The target was the methylated-DNA-protein-cysteine methyltransferase related protein from Gammaproteobacteria.

Target sequence: MMASQEFTEKTWAVVASVPPGRVMAYGQVAKMAGFAGYARQVGAVLKAMPEETTLPWHRIVNASGGLSFPVGSEAYTRQRERLEREGVIFSANKIPKSLFWQPLF

Starting nanobody, numbered sequentially along the chain: QVQLQESGGGVVGPGGSLRLACAFSGRTRSLGAIAWFRQTPGEERDFVAAIHLKDGSTSYGDFVEGRFTITRDNAKNTVNLQMNFLKPEDTADYYCAAIFLTRSGRIQLYWGQGTQVTVSS

In silico complex, binder last:
């Protein structure tokens, strides 16, 4: 197991909170889960989710606004299409910073 | 600490409706969101719906397909999940989760004890 259950559950909770039409960077998810600098571990948690998960992992992206899959791959296309259906707009294969979610607590 | 109590689970036939409630009490300062997750035996909890308490924005898992609605009742300190057109695959234990955002920008997470929903054909 690469991550504690606490980190895993907090990652789920942060990701679940990202509304449609917005995205969040892996590093910000890690920071909110209590482990700044653990962006790679967030990716591992999301990758370990069942293929049928409804957790909106598609809203988690690189800090640059790019997706983690190669452009043209099936995974890239699927994630981009899900985001576009939610109103996310890409420019040069990147999502603008204005669409990054700032939690309102 | 915050106290969470789910209620409203039960047994219904396909196409039926149930209304789940997550009552929260105790320490609720910085409570930012309430989410529902569900779990079948042998699987991890999976996302159902969430509501942000400040602005009312909501998010749903794709399988919901417009069948569920999450709402809040400030007067009763509850968040409700209205579930319509229930299918056998909706059978699960349903858990609410309270999500606090602390001043450091970290979250604190608390789970309820769960309520069972069974949709039998």
């Amino acid at each position: 197991m690469m991550a504690s259950q606490e980190f895993t559950e907090k990652t789920w909770a942060v990701v679940a909170s990202v509304p449609p039409g917005r995205v969040m960077a892996y590093g910000q998810v890690a920071k909110m889960a209590g482990f700044a600098g653990y962006a790679r571990q967030v990716g591992a948690v999301l990758k370990a989710m069942p293929e049928e998960t409804t957790l909106p992992w598609h809203r988690i992206v690189n800090a640059s606004g790019g997706l983690s899959f190669p452009v043209g791959s099936e995974a890239y296309t699927r994630q981009r299409e899900r985001l576009e259906r939610e109103g996310v707009i890409f420019s040069a294969n990147k999502i603008p910073k204005s669409l990054f979610w700032q939690p309102l607590f | 600490q915050v106290q969470l109590q789910e209620s409203g689970g039960g047994v219904v036939g396909p196409g039926g409706s149930l209304r789940l409630a997550c009552a929260f009490s105790g320490r609720t300062r910085s409570l930012g969101a309430i989410a529902w997750f569900r779990q079948t035996p042998g699987e991890e909890r999976d996302f159902v719906a969430a509501i942000h308490l400040k602005d009312g924005s909501t998010s749903y898992g794709d399988f919901v397909e417009g069948r569920f609605t999450i709402t809040r009742d400030n007067a009763k300190n509850t968040v409700n999940l209205q579930m319509n057109f229930l299918k056998p695959e909706d059978t699960a234990d349903y858990y609410c989760a309270a999500i606090f955002l602390t001043r450091s920008g970290r979250i604190q997470l608390y789970w309820g004890q769960g309520t069972q929903v069974t949709v039998s054909s």

All structures and outcomes described here were computed, and none was measured experimentally.

The first trial, I107T, probably left the binder holding the target far less tightly, according to the prediction. In CDR3, I107 had packed against target K10, V14 and M32, with a backbone-to-backbone hydrogen bond to M32. With threonine, the binder could not be placed reliably, suggesting that this largely nonpolar site did not suit a smaller, polar side chain.

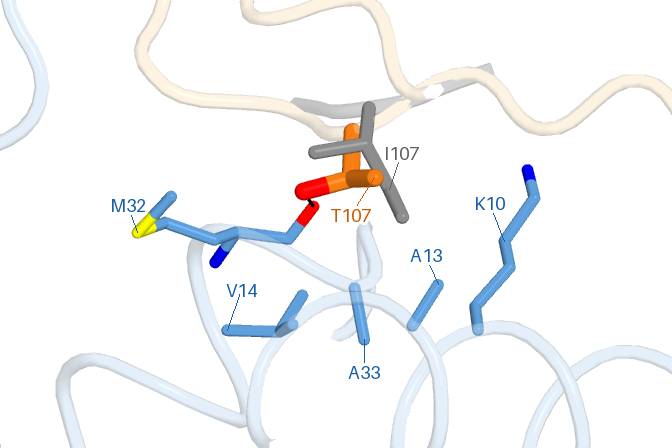
I107T beside target K10, V14 and M32, with the old side chain gray, the new one orange and target residues blue. These views use one predicted model apiece and draw its polar contacts as dashes; the text follows the consensus of the predictions, so the two can differ.

Following G105V/R106W in CDR3, the complex showed impaired predicted binding. G105 had only grazed target K31 and M32, whereas valine packed on K31. Tryptophan lay against target G34, as arginine had. These contacts did not explain the decline.

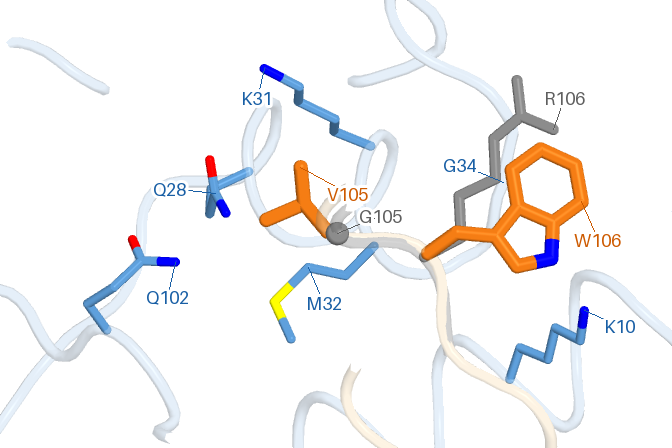
G105V/R106W near target K31, M32 and G34.

Next came G32L/Q108D, and predicted affinity improved. In CDR1, glycine had merely brushed target F105, while leucine packed on target W101. CDR3 position 108 lost a marginal contact with target K10, and framework F37 gained target L55. Leucine against an aromatic ring was a plausible benefit, although neither substitution was tested alone. Both entered the baseline.

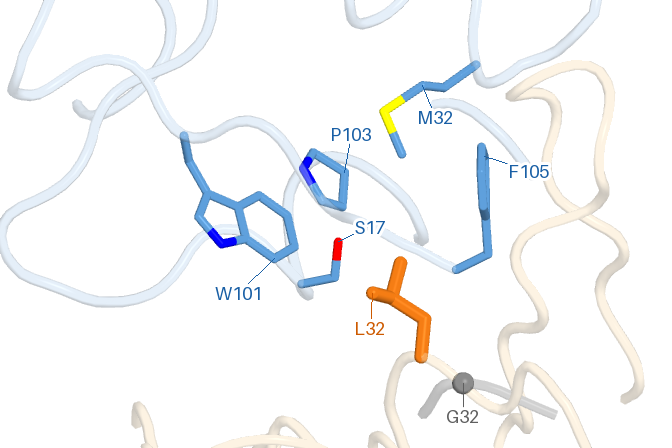
G32L with target S17, W101, P103 and F105.

A50D/I107V was likely a large setback. V107 kept target V14, M32 and the backbone hydrogen bond but lost K10. In CDR2, D50 put a charge near target A16 and S17 while remaining as loosely engaged as alanine. Binder F37 also lost target A16 and L55, and binder L109 lost target K10. Thinner packing or an unpaired carboxylate could have been responsible.

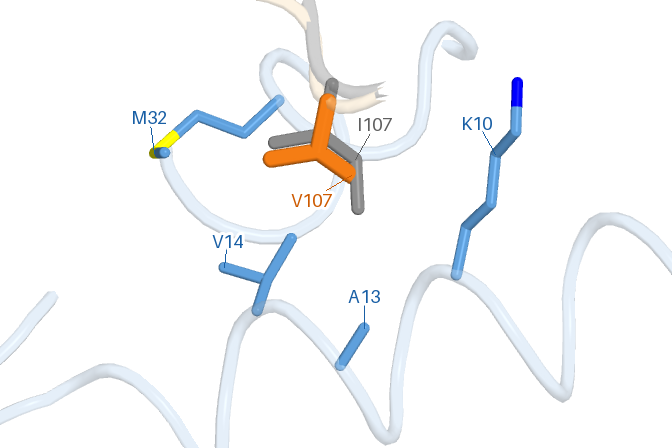
I107V with target K10, A13, V14 and M32.

The modelled interface after I99V was plausibly as stable as before. The shorter CDR3 side chain loosened its contact with target A13. Binder A33 gained target S17, while binder H52 lost target W101 and binder D62 lost its salt bridge to target R82. The baseline kept isoleucine.

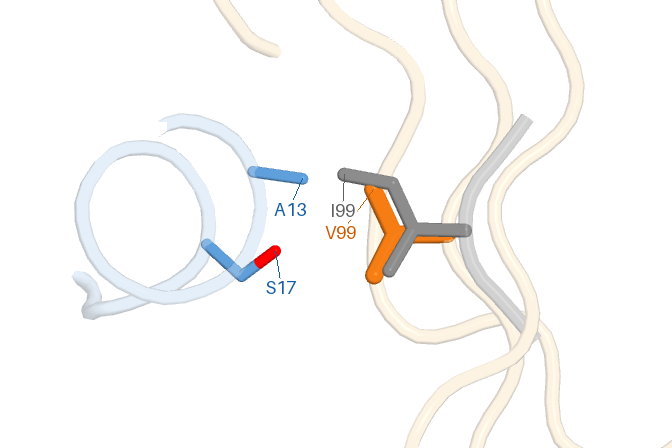
I99V beside target A13 and S17.

Following S59F/G105L, the binder was predicted to bind far more weakly. S59 in CDR2 had rested on target P20, and G105 had skimmed target K31 and M32. The variant had no dependable placement. Added bulk at either site may have crowded the interface.

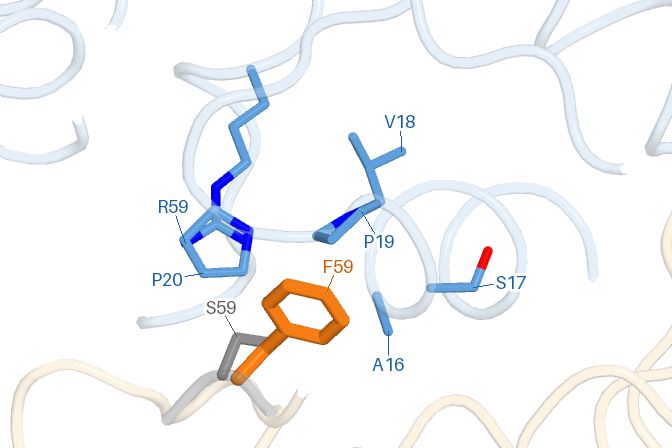
S59F, with the variant laid onto the earlier pose, near target P19, P20 and R59.

T102M/I107L probably left the binder much less tightly bound in the model. CDR3 position 102 stayed at the fringe of target F105. L107 retained the target V14 and M32 contacts, but exchanged packing on K10 for A13 and hydrogen-bonded to K10 through its own backbone. Isoleucine's particular shape may have mattered, although methionine's contribution could not be separated.

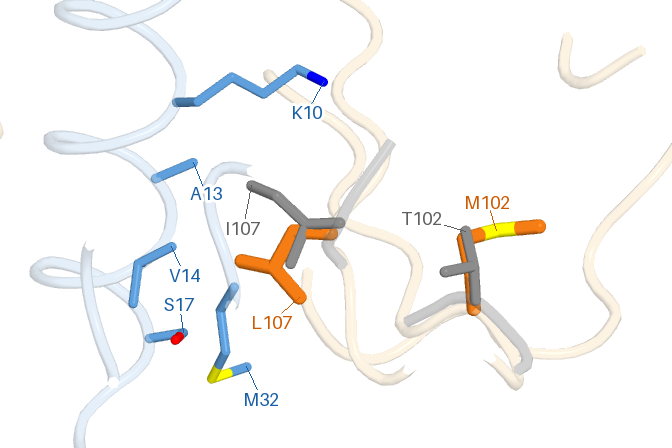
T102M/I107L with target K10, A13, V14 and M32.

Following H52R, the complex showed improved computed binding. In CDR2, histidine had packed on target W101. Arginine instead lay along target S17 and P19 and hydrogen-bonded to the S17 backbone. Its long, flexible side chain apparently suited this stretch, supplying both packing and a donor for a backbone carbonyl. H52R joined the baseline.

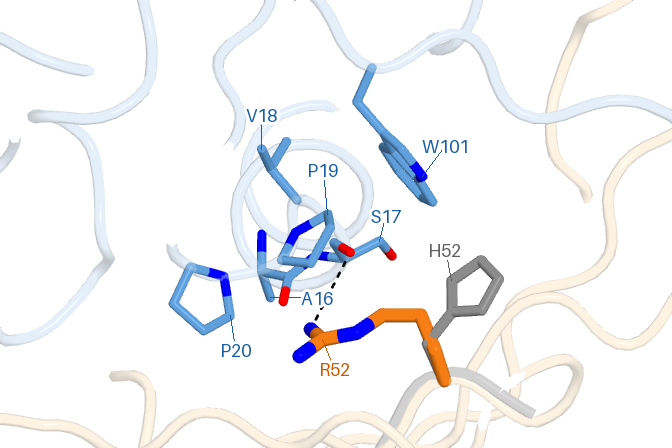
H52R among target S17, P19 and W101.

With S57V/L101A, predicted affinity worsened sharply. V57 in CDR2 packed on target P19 and W101, where serine had hardly reached P19. However, shortening L101 in CDR3 removed its contacts with target P103, L104 and F105. Binder S30 also lost target F105, and binder R52 lost target S17. Uncovering the target's hydrophobic tail seemed the likelier cause.

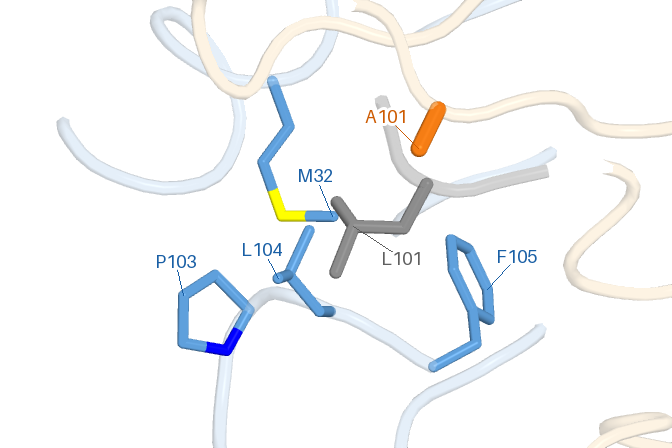
L101A facing target P103, L104 and F105.

S30G/F100V was likely a wash. In CDR1, position 30 largely let go of target F105, but neighboring R29 took up that contact, perhaps compensating. CDR3 position 100 had no persistent target contact with either side chain. Neither substitution was kept.

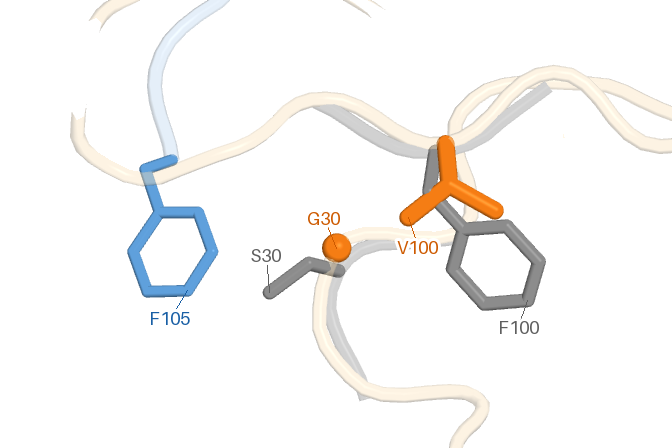
S30G/F100V with target F105.

The modelled interface after R52Y/R106K was plausibly less stable. Tyrosine replaced arginine's hydrogen bond to the target S17 backbone with bonds to the A16 and V18 backbones, and packed along S17 through P20. K106 preserved the contact with target G34. The contacts looked richer and gave no clear reason for the loss.

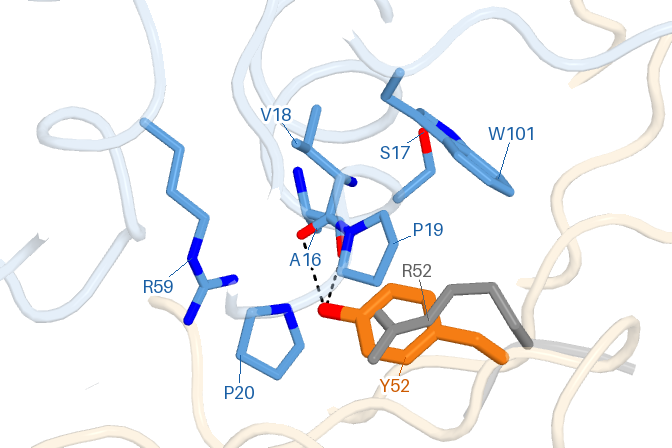
R52Y along target A16, S17, V18, P19 and P20.

Following L109Y, the binder was expected to bind far more weakly. This CDR3 leucine had fitted against E9, K10 and A13 on a target helix, and the tyrosine variant yielded no trustworthy pose. A larger, rigid ring may not have fitted so close to the helix.

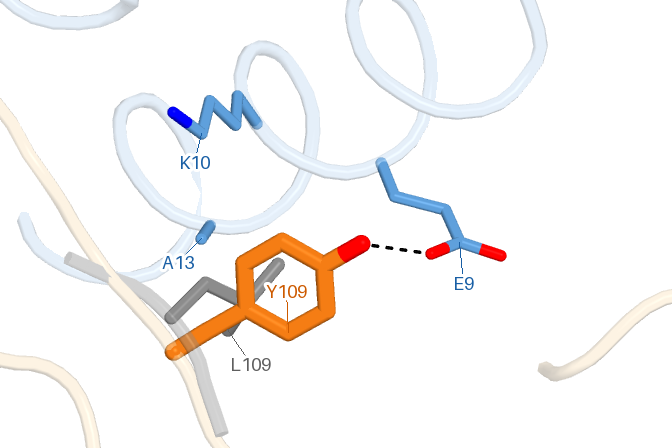
L109Y beside target E9, K10 and A13.

L53W/I99V probably left the binder more tightly bound, as modelled. Neither leucine nor tryptophan at CDR2 position 53 made lasting target contact. V99 packed on target A13 as isoleucine had, and binder L109 lost A13. I99V alone had been neutral, but on an earlier baseline, so the credit remained unassigned and the contacts offered no explanation. Both substitutions were carried forward.

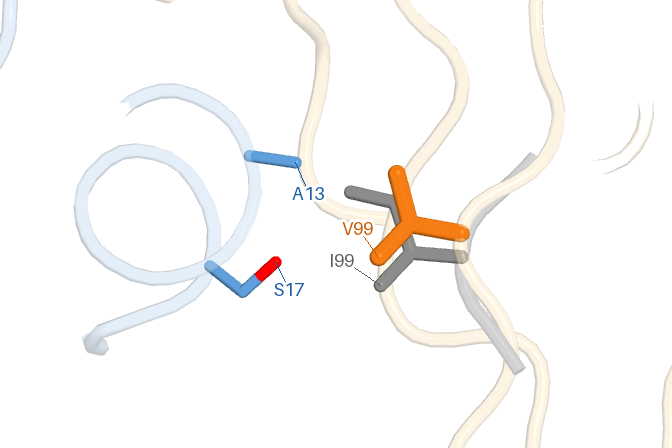
I99V with target A13 and S17.

Following L32D/T102E, the complex showed severely impaired predicted binding. Aspartate gave up leucine's packing on target S17 and W101, and glutamate lost threonine's faint contact with target F105. The binder shifted, bringing framework E44 and R45 onto target W12. Carboxylates were presumably poor partners for the aromatic patch around target W101 and F105.

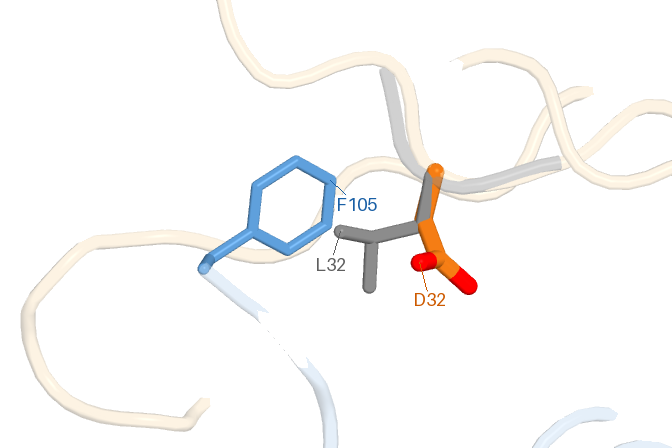
L32D near target F105, with the old binder laid onto the new pose.

The next trial was S30V, and predicted affinity worsened. Valine packed on target F105 just as serine had, while framework R45 lost its packing on target E9. Since glycine had been tolerated, branching may have been awkward here, though the local contacts did not show why.

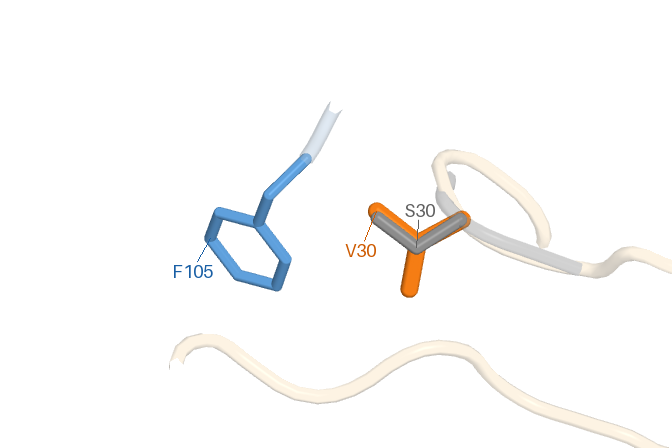
S30V beside target F105.

S30G on its own was likely neutral. Glycine lost the contact with target F105, and binder R29 again stepped in, suggesting that the serine's contribution was replaceable. The baseline retained S30.

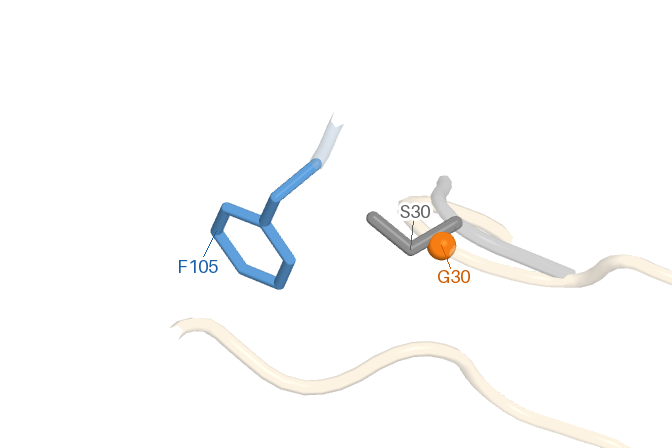
S30G beside target F105.

The computed interface after V99L was plausibly less stable. Leucine still touched target A13, but the binder moved. Its L32 traded target S17 for P103, and its F37 traded target E9 for A16. Because valine and isoleucine had both served here, the position seemed to prefer a beta-branched shape.

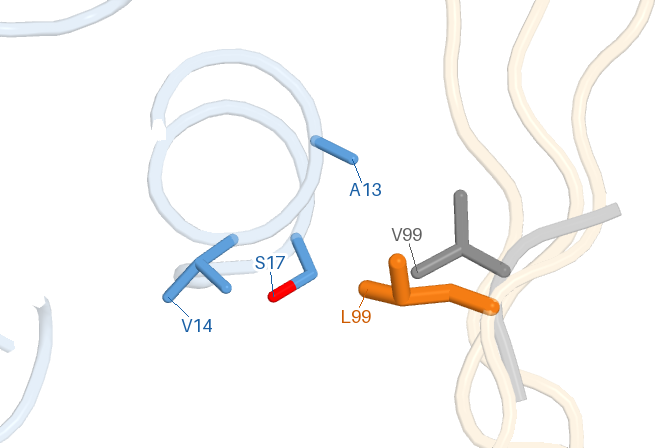
V99L with target A13, V14 and S17.

Following A33S/R106Q, the binder was predicted to bind about as strongly as before. In CDR1, serine turned alanine's glancing contact with target S17 into a hydrogen bond, and Q106 stayed on target G34. Binder D62 came close to the like-charged target E52, possibly offsetting the new bond. The baseline was unchanged.

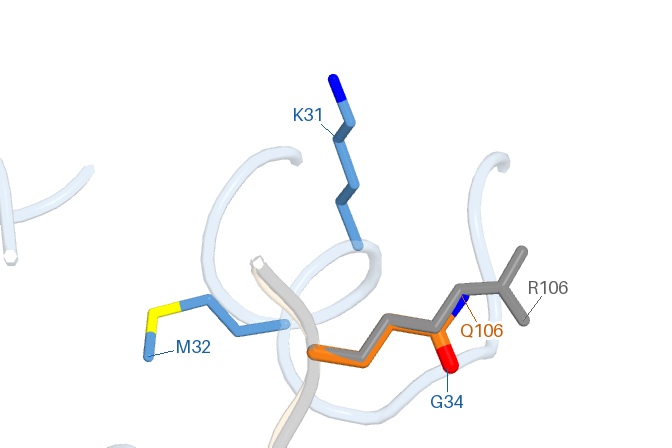
R106Q near target K31, M32 and G34.

The best design overall carried G32L/H52R/L53W/I99V/Q108D. It was predicted to bind far better than the starting nanobody, with a confidently modelled interface.

Its sequence was: QVQLQESGGGVVGPGGSLRLACAFSGRTRSLLAIAWFRQTPGEERDFVAAIRWKDGSTSYGDFVEGRFTITRDNAKNTVNLQMNFLKPEDTADYYCAAVFLTRSGRIDLYWGQGTQVTVSS

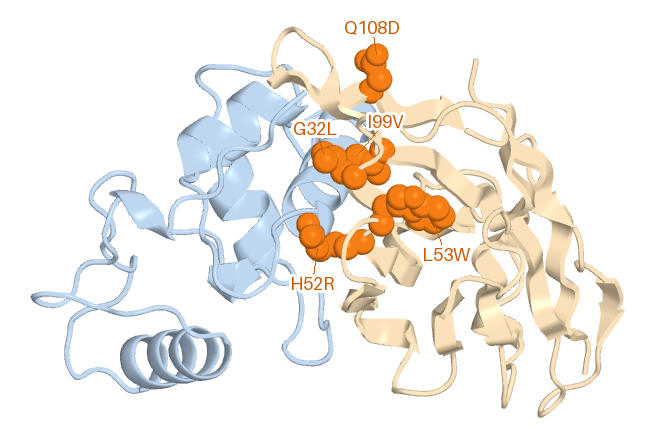
The whole final complex, with the target pale blue, the binder pale orange and the side chains of G32L/H52R/L53W/I99V/Q108D as orange spheres.

For this target, the predictions favored closely fitted aliphatic side chains in CDR3. These were isoleucine at 107 against target K10, V14 and M32, leucine at 109 against target E9 and K10, and valine or isoleucine at 99 over target A13. They also favored leucines at binder positions 32 and 101 to cover the target's tail from W101 to F105, and arginine at binder position 52 to reach the target S17 backbone. The framework completed the surface, with F37 and F47 on target W12 and R45 salt-bridged to target E9, although those positions were never varied. Binder W53 and D108 arrived in improving pairs but had no evident interface role.

On the binder, the predictions disfavored threonine at 107, tyrosine at 109, leucine at 99 and valine at 30. With less certainty, because the substitutions came in pairs, they also argued against other replacements of I107, shortening L101, acidic residues at 32, 50 or 102, tyrosine at 52, and added bulk at 59 or 105.